# Reading a minibinder's interface with a Brassica protein

The starting design is a 63-residue minibinder that lays two helices against the Brassica protein BnaA07g12780D. The target sequence used here may be one domain of that protein.

Target sequence: MIPEVVTVDVSQAKTLLQSDHQYLDVRTEEEFRRGHCVAPKILNVPYMLNTPQGRVKNPNFLDQVSSLLSPTDYILVGCQSGARSLNATSELVAAGYKKVRNIGGGYLAWVDQSFPINKEQQQSTN

Starting design: NDEVLRLFLEYIEDMYEFLINAYKNIKKIKDPERRRRARRYYARQFIEIMKREFRNILKEIFQ

A model of the two together, with the target as the first chain:
Amino acid sequence: MIPEVVTVDVSQAKTLLQSDHQYLDVRTEEEFRRGHCVAPKILNVPYMLNTPQGRVKNPNFLDQVSSLLSPTDYILVGCQSGARSLNATSELVAAGYKKVRNIGGGYLAWVDQSFPINKEQQQSTN
Amino acid sequence: NDEVLRLFLEYIEDMYEFLINAYKNIKKIKDPERRRRARRYYARQFIEIMKREFRNILKEIFQ
Repeated sequence: MIPEVVTVDVSQAKTLLQSDHQYLDVRTEEEFRRGHCVAPKILNVPYMLNTPQGRVKNPNFLDQVSSLLSPTDYILVGCQSGARSLNATSELVAAGYKKVRNIGGGYLAWVDQSFPINKEQQQSTN
Repeated sequence: NDEVLRLFLEYIEDMYEFLINAYKNIKKIKDPERRRRARRYYARQFIEIMKREFRNILKEIFQ
């Protein structure tokens, strides 16, 4: 068996997102709100959730993704550094998503390349 | 500080989930050559992820 997950780097991801791929950001909602990649179609569905007892897998991950994306959609999955997105991509492949790929290096690599981001402004509550 | 500690704990928990998943996926591979390739693949991914997370934590310490 070859590895089930196809991984692209952030430069490849940027090109694909401008064409027909959607960005699935699997970081926590707080991480996403603080800053996320600029892409024409970007969604946030956390793979891990923060609880008072620690960080746990989102038990509703597949249900939430399936409500937003079809198994035939072209999807690039990204997280902070690649750990969560590799697992999330593998889970989606197992669930029948055939056009899903992992973004190696995640948001940190995207920022390192100085690619565009949307960033929360800490002071604004108006 | 609290932000550094939070990043470190989140990193540890994410990497634990990564390793569990890697173990499960490698165990499914019956062909010895494919299994060895999968082990090397996950080891490389682990190292690359670790480097990025460690650099991020260091930025928080020295920022």

On the binder's first helix, Glu10 and Asp14 form salt bridges with the target's Arg55, and Asp14 also pairs with its Arg84. The binder's Phe18 rests on the target's Ala83 and Leu86. The second helix runs from the target's N-terminus, past its Ser81 loop, to its Leu108 and Asp112.

All structures and binding outcomes here are computed from models of the complex, and none is measured. Each round edits the parent sequence, meaning the best design up to that point.

## The Ser81 loop and the charged flanks

Round 1. Where should the I49R variant rank against the parent sequence in predicted binding?

Result: Far below it. Ile49, on the binder's second helix, lies against the target's Ser81, Gly82 and Ala83, and with arginine the model cannot place the binder reliably. These small target residues probably leave little room for a long side chain and offer its charge no partner.

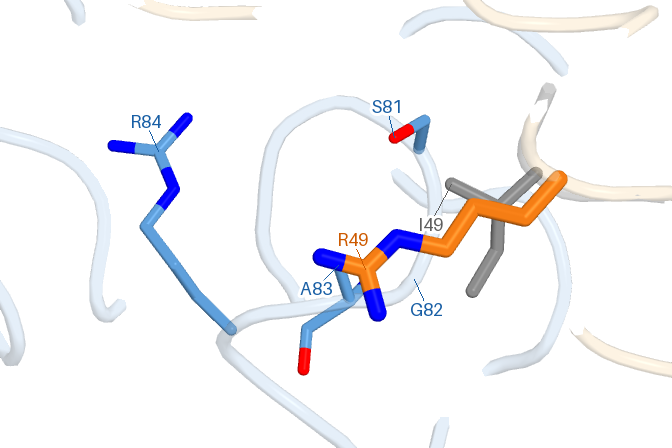
I49R laid onto the parent's pose near the target's Ser81, Gly82, Ala83 and Arg84, with the old side chain gray, the new one orange and target residues blue. In every panel, a dashed line is a polar contact in that particular model; the description keeps to bonds found in a majority of the models.

Round 2. Would swapping the parent sequence for the E13Q variant improve predicted binding?

Result: No, it is a lateral change. On the binder's first helix, Glu13 touches the target's Arg55 and hydrogen-bonds to its backbone. Glutamine keeps both interactions and adds contact with the target's Gly54, so the negative charge appears dispensable.

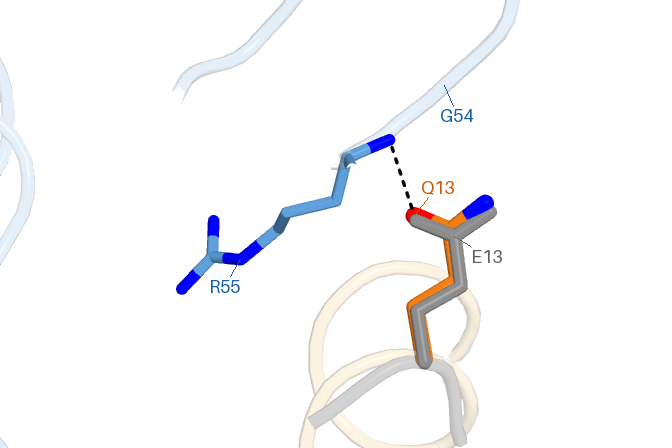
E13Q beside the target's Gly54 and Arg55.

Round 3. How does K59R alter the way the binder is predicted to recognise the target?

Result: Recognition is essentially unchanged. Lys59, near the end of the second helix, only grazes the target's Asp112, whereas arginine forms a salt bridge with it. An exposed ion pair at the rim may add little, because water competes for both charges.

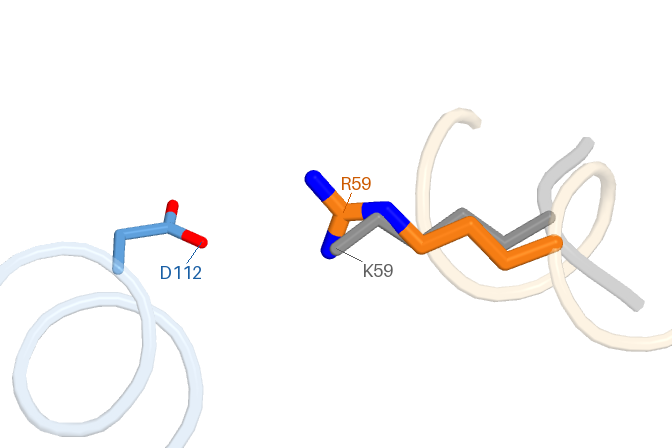
K59R beside the target's Asp112.

Round 4. Would ordering E13M give a better predicted binder than the parent sequence?

Result: Yes, a better one, and E13M is carried forward. Methionine gives up the backbone hydrogen bond but still lies against the target's Arg55, while the binder's Glu17 gains contact with the target's Lys57. Since glutamine brings no gain here, the benefit plausibly comes from a nonpolar side chain meeting the arginine's hydrocarbon stem.

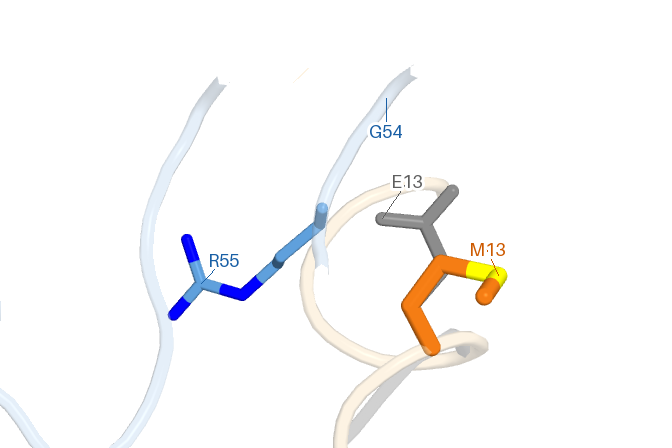
E13M beside the target's Gly54 and Arg55.

Round 5. Is predicted binding diminished in the E53T variant?

Result: Yes, greatly. Glu53, on the second helix, touches and hydrogen-bonds to the target's Ser81. With threonine, no dependable binding arrangement emerges. In this parent sequence, the shorter side chain may remove an anchor without supplying a replacement.

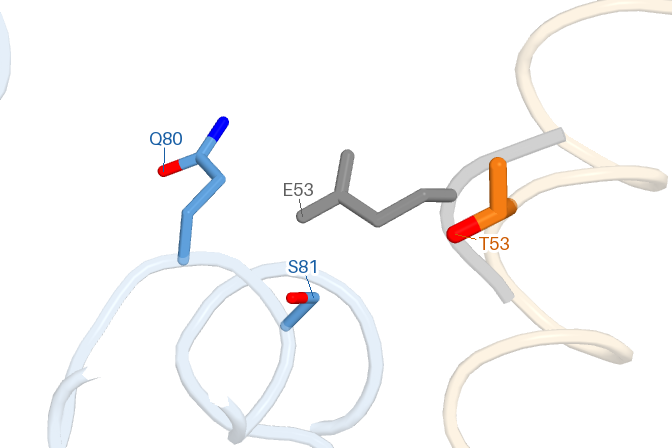
E53T near the target's Gln80 and Ser81.

## The first helix along Met48, Arg55 and Arg84

Round 6. How should the E17N variant rank against the parent sequence in modelled binding?

Result: Below it. The binder's Glu17 contacts the target's Met48 and Lys57 and has a backbone-mediated hydrogen bond with its Asn87. Asparagine keeps only the Met48 contact. Lost reach and lost negative charge beside a basic patch could both contribute.

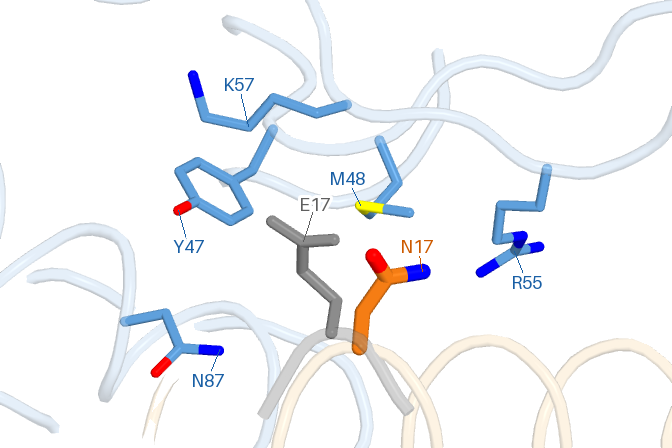
E17N among the target's Tyr47, Met48, Arg55, Lys57 and Asn87.

Round 7. Would trading the parent sequence for a variant with E10D and E17N improve predicted binding?

Result: No, it is a setback. The binder's Asp10 preserves the salt bridge that Glu10 makes with the target's Arg55, but Asn17 only brushes the target's Met48 and Asn87. The binder's Asp14 also loses its packing against that arginine. E17N is unfavorable by itself, and E10D does not rescue it.

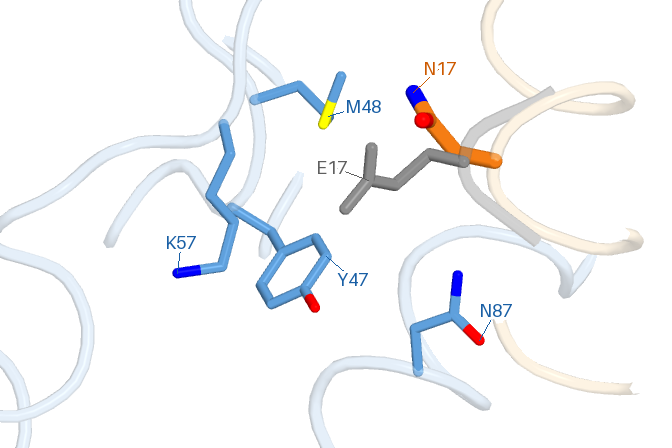
E17N near the target's Tyr47, Met48, Lys57 and Asn87.

Round 8. What does D14S do to predicted recognition of the target?

Result: Recognition worsens sharply. The binder's Asp14 forms salt bridges with both Arg55 and Arg84 of the target, and the serine variant has no convincing placement. A short, neutral hydroxyl group is unlikely to replace a carboxylate that serves two arginines.

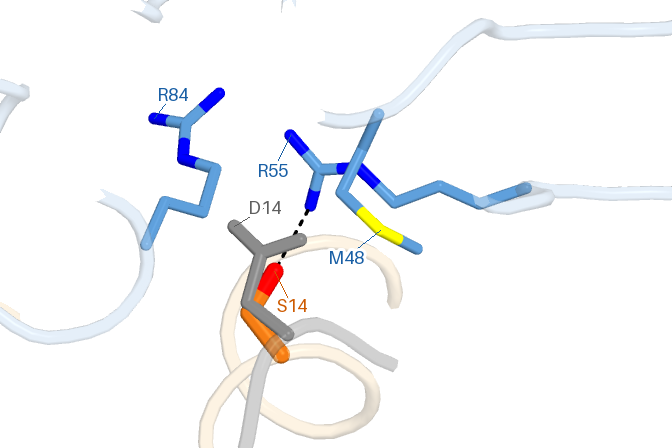
D14S near the target's Met48, Arg55 and Arg84.

Round 9. Is D14T predicted to be a better binder to order than the parent sequence?

Result: No, a much worse one. Threonine adds a methyl group relative to serine but is equally unable to form the two salt bridges, and the binder's position is again uncertain. Together, the two substitutions suggest that this site needs the negative charge.

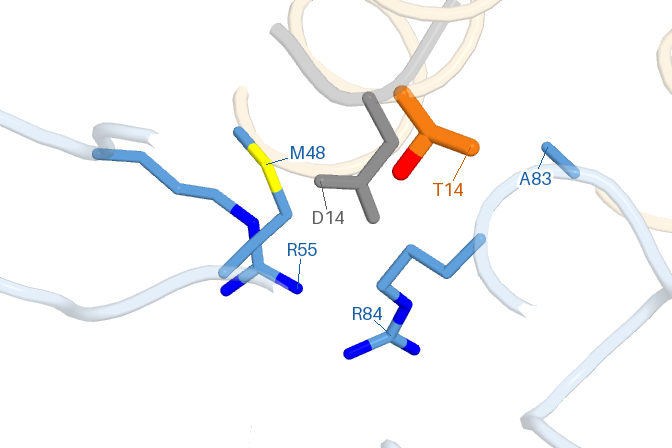
D14T laid onto the parent's pose near the target's Met48, Arg55, Ala83 and Arg84.

## The second helix from the target's N-terminus to Leu108

Round 10. Does R34L weaken predicted binding?

Result: No, it stays about the same. The binder's Arg34, early in the second helix, touches the target's Met1, and leucine does likewise. A distant salt bridge between the binder's Lys59 and the target's Asp112 disappears. The Met1 contact seems tolerant of either chemistry.

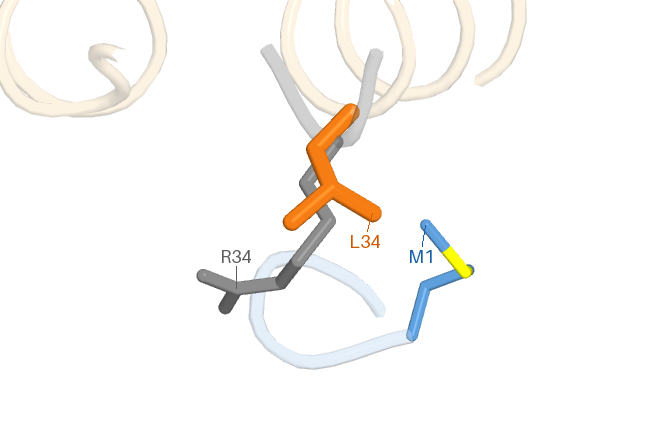
R34L beside the target's Met1.

Round 11. Where does a variant with E17G and R52V rank against the parent sequence in predicted binding?

Result: Below it. Glycine at binder position 17 loses the contacts with the target's Met48 and Lys57 and scarcely reaches its Asn87. The binder's Arg52 spans the target's Ser81, Gly105 and Leu108, whereas valine reaches only Leu108. Both edits shrink the contact surface, and their costs cannot be separated.

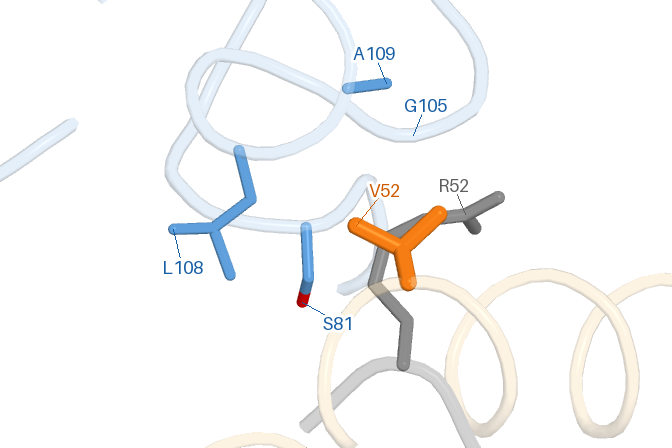
R52V near the target's Ser81, Gly105, Leu108 and Ala109.

Round 12. Would replacing the parent sequence with a variant carrying E53T and N56I improve predicted binding?

Result: Yes, a large improvement, and both edits are carried forward. The binder's Thr53 lacks glutamate's hydrogen bond but fits against the target's Ser81, Gly105 and Leu108. Where the binder's Asn56 touches only Leu108, isoleucine also reaches the target's Ala109 and Asp112.

The binder shifts as well. Its Tyr11 meets the target's Leu108, its Asp14 hydrogen-bonds to the target's Ser81, and its Glu10 trades the target's Arg55 for the target's Arg34. A more nonpolar surface around Leu108 plausibly supports this new seating. E53T alone is strongly unfavorable and N56I is not tested alone, so the gain belongs to the pair.

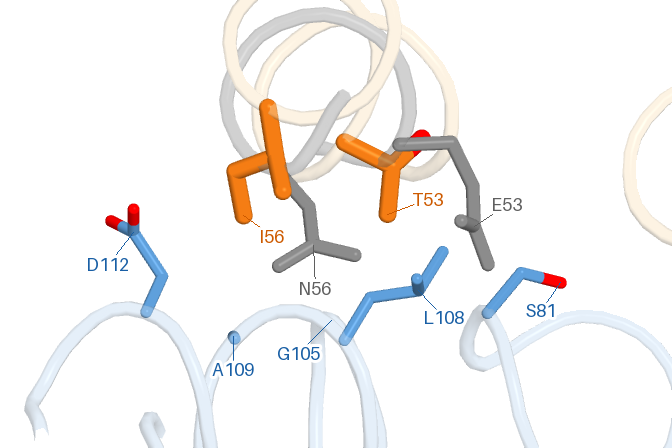
E53T and N56I near the target's Ser81, Gly105, Leu108, Ala109 and Asp112, with the old binder laid onto the new pose.

## Contacts around Arg55, Asn87 and Ile2

Round 13. How do E10D and E17P together alter predicted recognition of the target?

Result: Recognition worsens greatly. In the shifted pose, the binder's Glu10 and Glu17 form salt bridges with the target's Arg34 and Arg55, respectively. Both bridges vanish, as Asp10 only skims the target's Gln80 and Pro17 rests on its Met48. Proline may also distort the helix, but neither edit can be blamed alone.

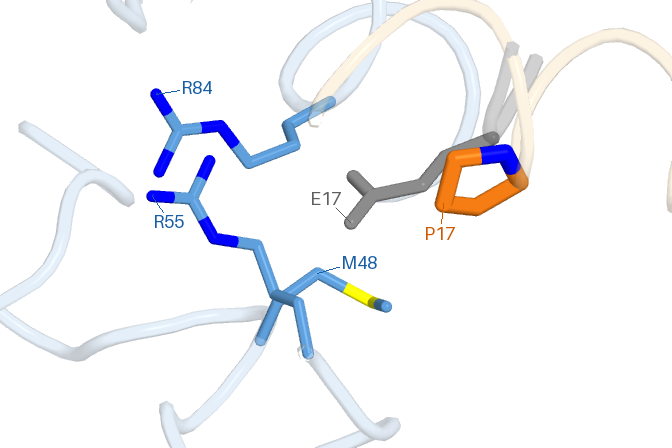
E17P near the target's Met48, Arg55 and Arg84.

Round 14. Would ordering N21L give a better predicted binder?

Result: No, a worse one. Asn21, on the first helix, hydrogen-bonds to the target's Asn87. Leucine still touches that residue but cannot form the bond, which probably leaves the target's amide with a less suitable neighbor.

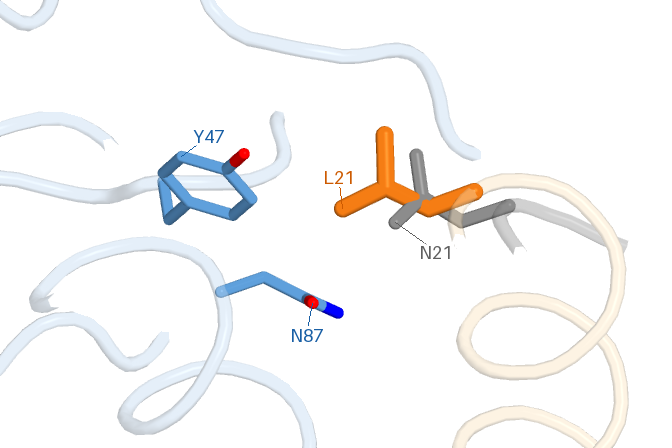
N21L beside the target's Tyr47 and Asn87.

Round 15. Is modelled binding diminished in the Y42M variant?

Result: No, it is enhanced, and Y42M is carried forward. Both tyrosine and methionine at this second-helix position lie against the target's Ile2. With methionine, the binder's Asn25 and Ile29 also reach Ile2. The slimmer, more flexible side chain may let the target's N-terminus nestle closer.

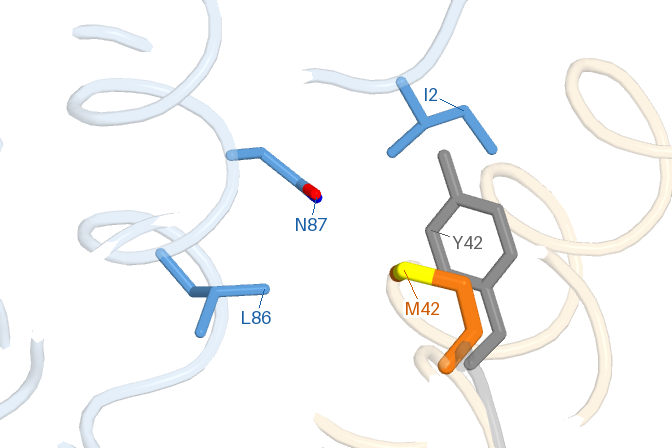
Y42M near the target's Ile2, Leu86 and Asn87.

## The target's Arg34 and the Ser81 loop

Round 16. How should the R6E variant rank against the parent sequence in predicted binding?

Result: Far below it. Arg6, on the binder's first helix, lies against the target's Arg34 despite their like charges. Glutamate might seem a natural partner, yet it makes no lasting target contact. Elsewhere, the binder's Tyr11 and Thr53 lose the target's Leu108, and its Asp14 loses the hydrogen bond to the target's Ser81. Arg6 may help hold the pose, though the contacts do not show how.

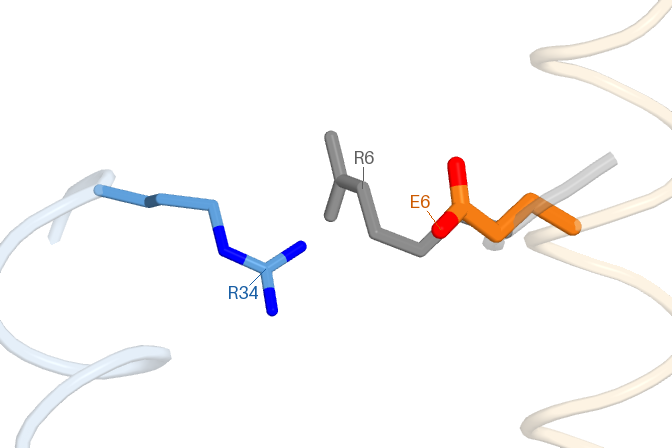
R6E near the target's Arg34.

Round 17. Would swapping the current parent sequence for its I49R variant improve predicted binding?

Result: No, it is a major setback. The binder's Ile49 now sits on the target's Gly82 and Ala83, and arginine once more leaves the model without a trustworthy complex. This close-fitting site appears to reject a long, charged side chain in either pose.

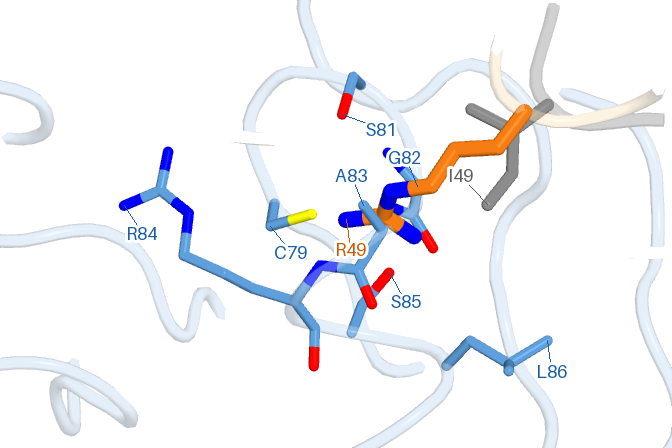
I49R laid onto the parent's pose beside the target's Cys79 and its stretch from Ser81 to Leu86.

## What this target wants from a binder

The best design overall carries E13M, Y42M, E53T and N56I. Its predicted binding is far better than the starting design's, and its interface is modelled with confidence.

Final design: NDEVLRLFLEYIMDMYEFLINAYKNIKKIKDPERRRRARRYMARQFIEIMKRTFRIILKEIFQ

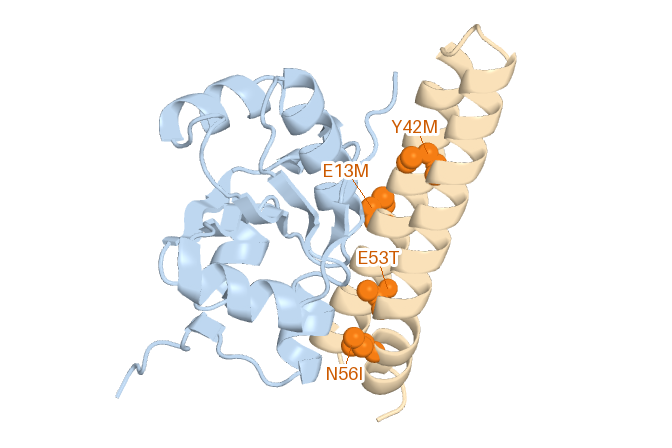
The final complex, with the target pale blue, the binder pale orange and the side chains that differ from the start as orange spheres.

On the binder's first helix, the predictions favor acidic side chains facing the target's arginines: Asp14 for Arg55 and Arg84, Glu17 for Arg55, and, less firmly established, Glu10 for Arg34. They also favor nonpolar methionine at position 13, arginine at 6 and a hydrogen-bonding side chain at 21.

On the second helix, they favor close, largely nonpolar packing: Ile49 over the target's Gly82 and Ala83, Thr53 together with Ile56 around its Leu108, and Met42 against its Ile2. Binder positions 34 and 59 look tolerant of the substitutions tried.

The predictions argue against neutralizing the binder's Asp14, shortening its Glu17, putting arginine at 49, or introducing Thr53 while Asn56 remains. They also warn against reversing the charge at position 6 merely because two arginines sit close together.